The target was a glyoxalase/bleomycin resistance protein/dioxygenase from Pseudomonadota.

Target sequence: MKYSVSIDVPDLAKGIAFYTDVFGVQEVARPIDVYAVLRGSGGQAFGIIQKPEGSEPAPETDDRRHYTRHWTPVHMDIEVDDFDATLDRLTAAGGTVEQVFDMENRPKTAFCADPFGNGFCLMETRD

Starting binder sequence: SEDDIRDQAIYDGLEDPGARRAHRQVKALLKRGVITKKQKNAFLFLLTEGDPLFVDQIIKILQ

The two are predicted to dock like this:
């Protein structure tokens, strides 16, 4: 079994800018004008795809794409080396820190969202 | 052409049958004028970097 992750955004340039500013990922390919492939320092890649607000997400649904924060049954866990600095960059780039879990003798975690409504968990690197 | 020689060398180095199918699809899209040479090079780069699923997923967008 193989899989990949793609993140829908309403504007490709803004999507790329957020993830590069916050996580230091690099755009490694742009095979079409609405799709970029980004890669982190760990060598893992993910896609950013431009999909318009209000567009149909599937052929037989009444649902529409909305880039507002909402609960979803799937999220990424993103491990970073400098947790506090990453939270600062996240906020400066227009992301949201929803809750921080900072317990003694445990790696820090936070529930976060990008500016496009995609929730994720930020995690401090364990050594 | 030099491009065709380079593209064939990439194809010959792909061991995964899915990656080889993706390479053939990308070359067909170029021949049909659906994608540019620069876009073809970006697709083939993804195949050499071990990211063939992105290629398949993006080809669906073009169809």

All structures and binding outcomes described here were predictions, with no experimental measurement behind them.

In the first trial, the binder bearing Asp51 to Leu and Ile58 to Met was predicted to bind far better than the starting design. Loop position 51 exchanged a salt bridge with target Arg39 for packing against target Ala45, while Met58, in helix 4, kept the contacts with target Pro31, Ile32 and Tyr35. Binder Gln39 also gained a hydrogen bond to the backbone of target Pro31. Better nonpolar packing plausibly helped, although neither mutation could be credited alone. This variant became the parent sequence.

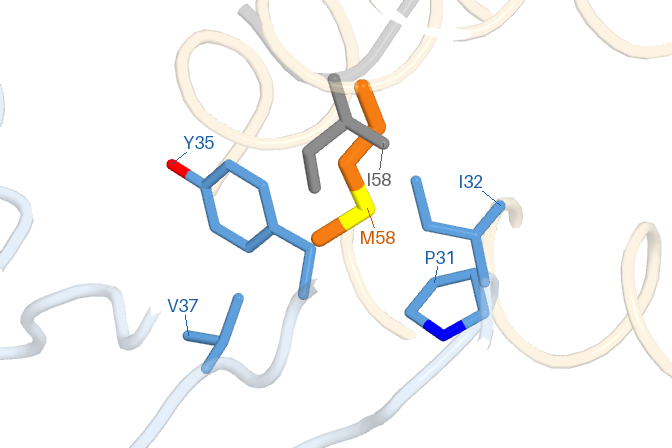
Ile58 to Met beside target Pro31, Ile32, Tyr35 and Val37, with the old side chain gray, the new one orange and target residues blue. Only one of the repeated predictions is pictured each time, with dashes for its possible hydrogen bonds; the discussion ignores those that don't recur across predictions.

The second trial, Glu49 to Asp with Leu53 to Phe, gave far worse predicted binding than the parent sequence. Glu49, in helix 3, had formed a salt bridge with target Arg39, and Leu53, in helix 4, had rested against target Lys2, Tyr3 and Ser4. The variant could not be placed reliably, so a shortened acid or an oversized ring remained only possible causes.

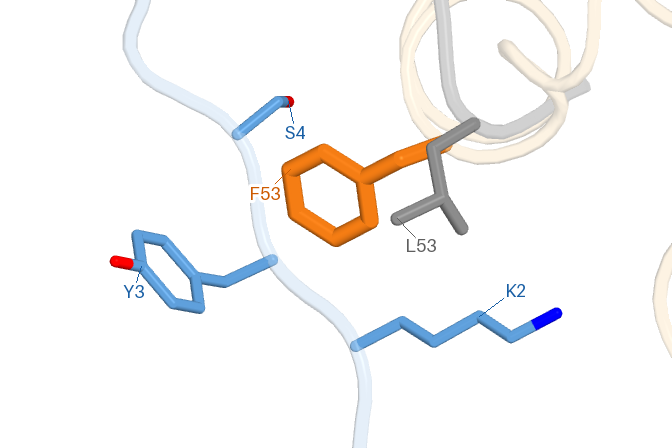
Leu53 to Phe beside target Lys2, Tyr3 and Ser4.

With Glu49 to Gln and Leu51 to Tyr, the binder in the third trial was expected to bind far less avidly. Gln49 offered target Arg39 a neutral hydrogen bond in place of the salt bridge. Tyr51 still touched target Ala45 and hydrogen bonded to the backbone of target Gly43, but this apparently did not offset the missing charge or the contacts lost by binder Gln39, Leu46 and Phe54.

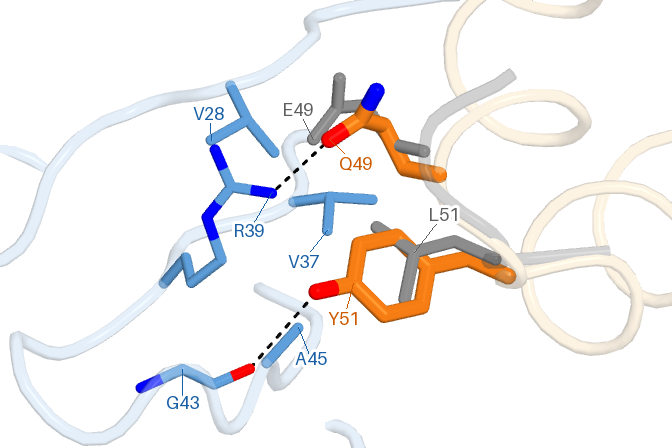
Leu51 to Tyr and Glu49 to Gln near target Arg39, Gly43 and Ala45.

In the fourth trial, Phe43 to Lys and Phe45 to Asp rendered the binder far less potent in predicted binding. Both helix 3 rings had covered nonpolar target residues, Pro31 and Ile32 for the former and Val28 for the latter. No dependable binding mode emerged, probably because charges are costly to bury against such a surface.

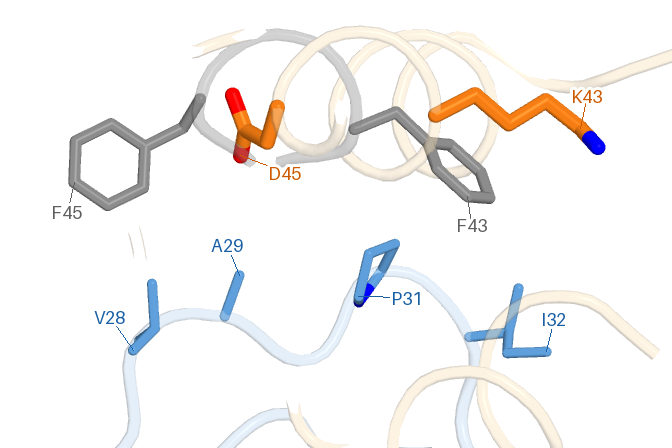
Phe43 to Lys and Phe45 to Asp, laid onto the earlier design's pose, near target Val28, Ala29, Pro31 and Ile32.

When Pro52 to Glu and Gln57 to Asp were introduced in the fifth trial, the computed verdict was improvement. Pro52, in helix 4, had made no consistent contact, whereas Glu52 formed a salt bridge with target Lys2. Asp57 preserved the packing of Gln57 against target Tyr35 and added a hydrogen bond to it. Either new polar interaction could have contributed, and both mutations entered the parent sequence.

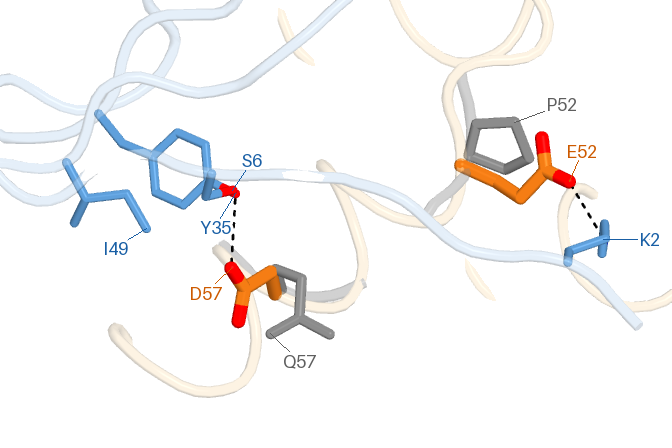
Gln57 to Asp and Pro52 to Glu with target Lys2, Ser6, Tyr35 and Ile49.

The binder bearing Glu49 to Trp and Leu53 to Gln, in the sixth trial, was predicted to adhere far less well than the new parent sequence, and its position on the target was uncertain. Tryptophan could not reproduce the salt bridge with target Arg39, and polar glutamine presumably packed less well than leucine along target Lys2, Tyr3 and Ser4.

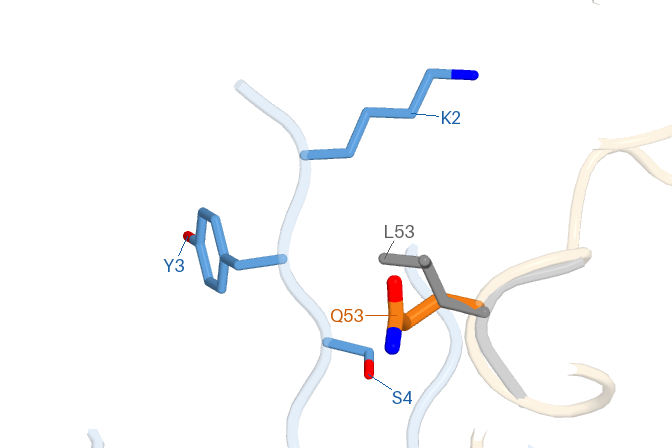
Leu53 to Gln beside target Lys2, Tyr3 and Ser4.

For the seventh trial, Met58 to Ile with Ile61 to Glu, the prediction was worse binding. Ile58 touched the same target residues as methionine had. Position 61, in helix 4, left target Ile32 and Tyr35 for target Ile49 and a salt bridge with target Lys51, while binder Gln39 lost its hydrogen bond. The added charge pair seemingly failed to repay these losses.

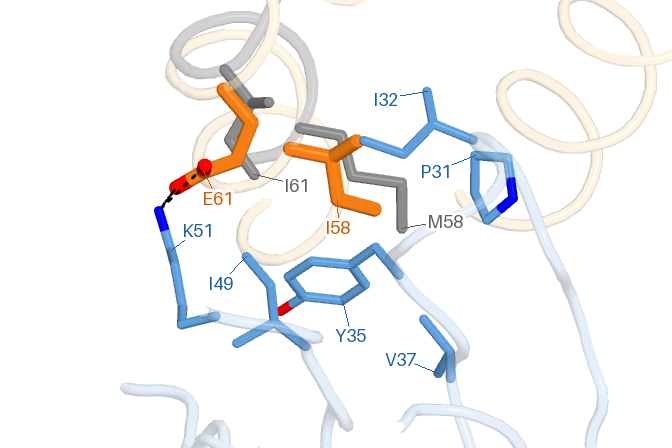
Met58 to Ile and Ile61 to Glu among target Pro31, Ile32, Tyr35, Ile49 and Lys51.

With Leu51 to Met and Ile61 to Met, the binder in the eighth trial was expected to bind about as before. Met51 reached beyond target Ala45 to Val28, Val37 and Arg39, and Met61 kept target Tyr35 while trading Ile32 for Ile49. Flexible nonpolar residues thus appeared acceptable, but the wider contact brought no clear gain, and the parent sequence was retained.

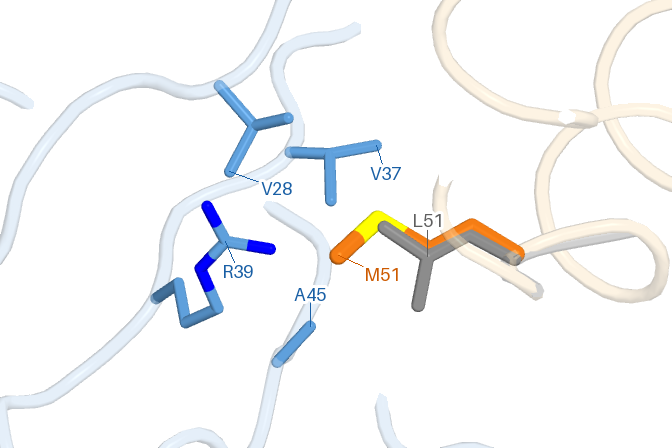
Leu51 to Met with target Val28, Val37, Arg39 and Ala45.

In the ninth trial, Phe43 to Trp and Glu52 to Tyr left the binder far weaker in modelled binding, with no trustworthy arrangement of the complex. Tyrosine removed the charge that had paired with target Lys2, and the larger indole may have fitted target Pro31 and Ile32 less well than phenylalanine.

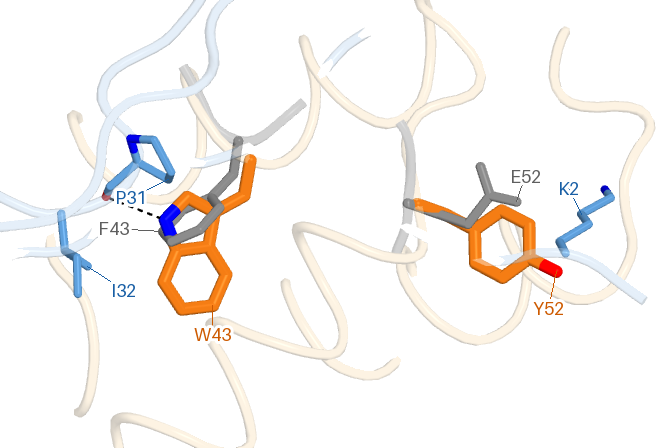
Phe43 to Trp and Glu52 to Tyr with target Lys2, Pro31 and Ile32.

When Phe43 to Tyr and Glu52 to Leu were introduced in the tenth trial, the predicted result was severe impairment. The binder again lacked a reliable placement. Leucine could not form the salt bridge with target Lys2, and tyrosine added a hydroxyl to a ring that had lain on nonpolar target Pro31 and Ile32; the two effects could not be separated.

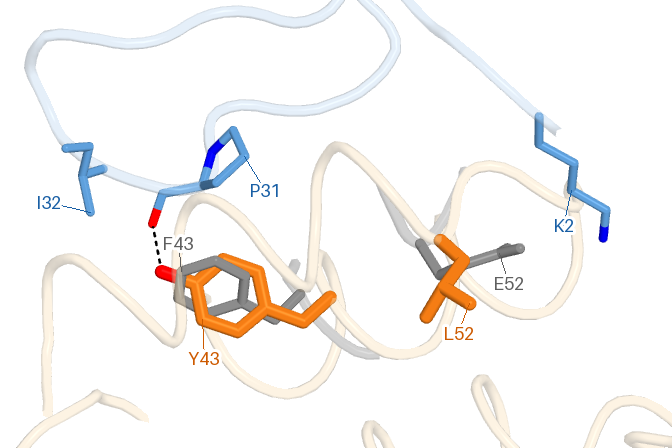
Phe43 to Tyr and Glu52 to Leu with target Lys2, Pro31 and Ile32.

The binder bearing Leu51 to Asp and Phe54 to Trp, in the eleventh trial, was predicted to hold the target far less well and had no well-defined bound position. Phe54, in helix 4, had nestled among target Ser4, Tyr35, Val37, Ala45, Phe46 and Gly47, a site formed mostly by strands and perhaps too tight for tryptophan. Restoring Asp51 also removed the leucine that had covered target Ala45.

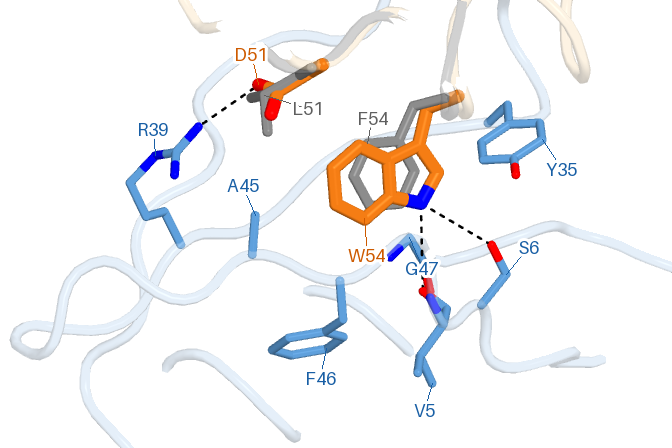
Phe54 to Trp and Leu51 to Asp near target Tyr35, Arg39, Ala45, Phe46 and Gly47.

The twelfth trial, Glu52 to Asp with Asp57 to Glu, gave far worse computed binding. Asp52 lost the salt bridge with target Lys2 and only grazed target Lys51, while Glu57 gave up target Tyr35 without finding another stable partner. Since both charges were conserved, side-chain length probably mattered at one or both positions.

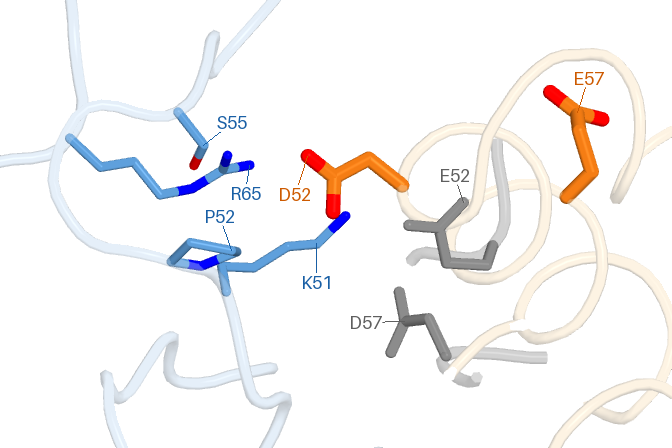
Asp57 to Glu and Glu52 to Asp, with the old binder laid onto the new pose, near target Lys51, Pro52, Ser55 and Arg65.

With Ala42 to Met and Asp57 to Val, the binder in the thirteenth trial was expected to bind far less tightly. Position 42, in helix 3, added target Arg30 to its contact with Pro31. Val57 still lay against target Tyr35 but could not supply the hydrogen bond. That loss may have contributed, as may the separation of binder Phe45 and Leu51 from target Val28 and Ala45.

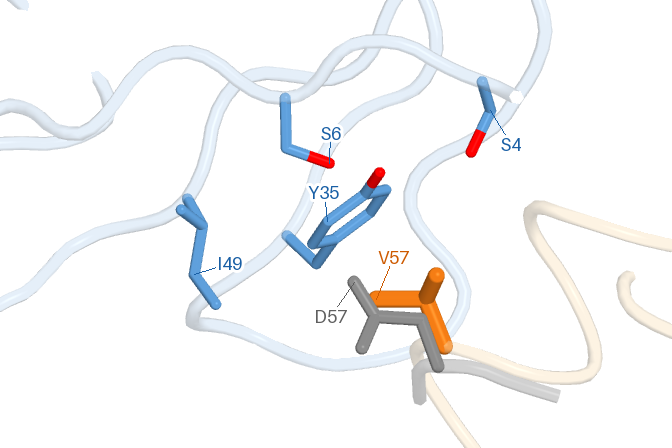
Asp57 to Val with target Ser4, Ser6, Tyr35 and Ile49.

In the fourteenth trial, Phe43 to Trp and Met58 to Trp made the binder far less potent in predicted binding. Trp43 hydrogen bonded to the backbone of target Pro31 but left Ile32, and Trp58 exchanged target Pro31 for Ile49. Binder Gln39 and Ala42 lost their contacts with target Pro31, and binder Asp16 its salt bridge with target Lys2, suggesting that the added bulk had shifted the interface.

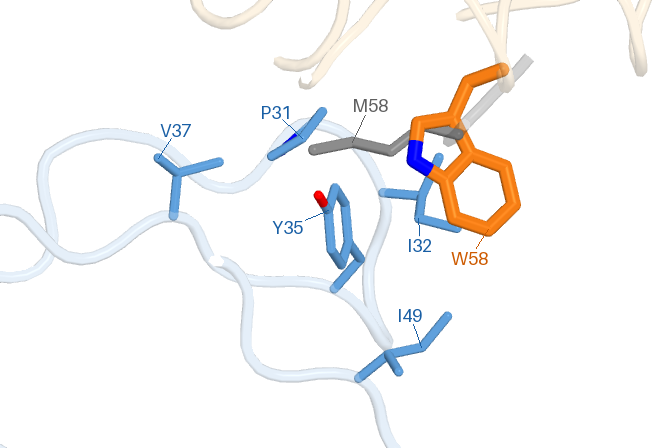
Met58 to Trp among target Pro31, Ile32, Tyr35, Val37 and Ile49.

When Ile5 to Glu and Ala42 to Gln were introduced in the fifteenth trial, the computed verdict was essentially no change. Position 5, in helix 1, made no persistent target contact in either form. Gln42 kept the packing against target Pro31 and added a hydrogen bond to the backbone of target Arg30, without evident benefit. Neither mutation was carried forward.

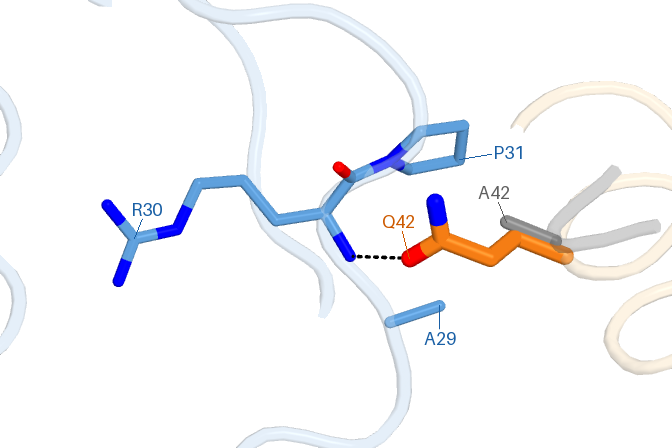
Ala42 to Gln beside target Ala29, Arg30 and Pro31.

The binder bearing Phe43 to Asp and Phe45 to Leu, in the sixteenth trial, was predicted to bind far worse than the parent sequence and could not be positioned with confidence. Aspartate was probably ill suited to nonpolar target Pro31 and Ile32, and leucine may have covered target Val28 less fully than the ring had.

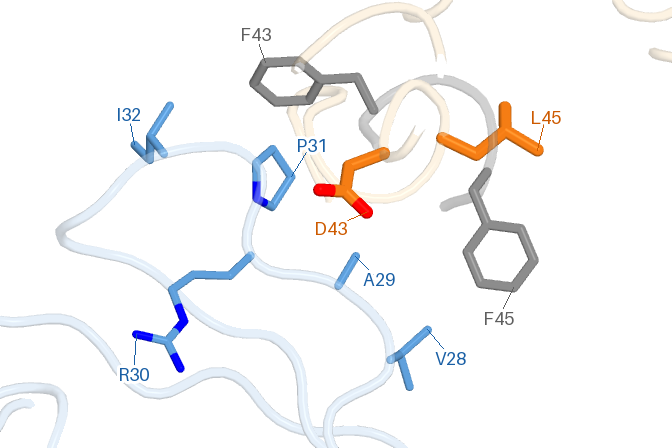
Phe43 to Asp and Phe45 to Leu, laid onto the earlier design's pose, near target Val28, Pro31 and Ile32.

The best design overall came from the fifth trial. It carried Asp51 to Leu, Pro52 to Glu, Gln57 to Asp and Ile58 to Met, and was predicted to bind far better than the starting design.

Final binder sequence: SEDDIRDQAIYDGLEDPGARRAHRQVKALLKRGVITKKQKNAFLFLLTEGLELFVDDMIKILQ

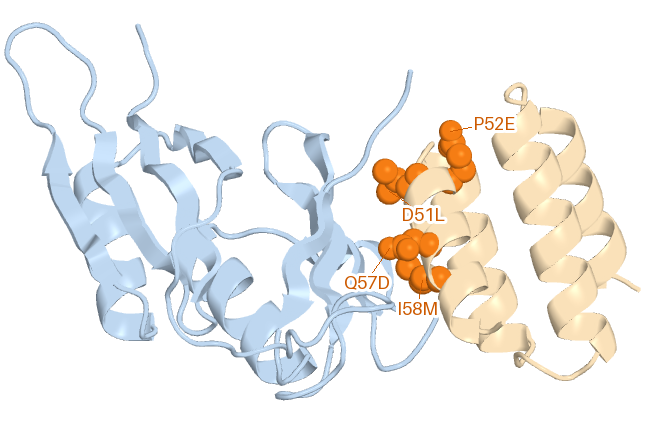
The final complex, with the target pale blue, the binder pale orange and side chains that differ from the start as orange spheres.

Because mutations were always paired, preferences at single positions remained inferences. The predictions favored a nonpolar face on binder helices 3 and 4, with Phe43, Met58, Ile61 and Leu62 around the target loop bearing Pro31 and Ile32, and binder Phe45, Leu46 and Phe54 on the target strands. Binder Leu53 lay along target Lys2, Tyr3 and Ser4. Leucine or methionine suited binder position 51, and isoleucine or methionine position 61. Around this face, the predictions favored acids of particular lengths: Glu49 for target Arg39, Glu52 for target Lys2 and Asp57 for target Tyr35. They disfavored variants that removed or resized those acids, placed charges at binder positions 43, 45 or 61, or put larger aromatic residues at 43, 53, 54 or 58, even where new contacts formed in exchange.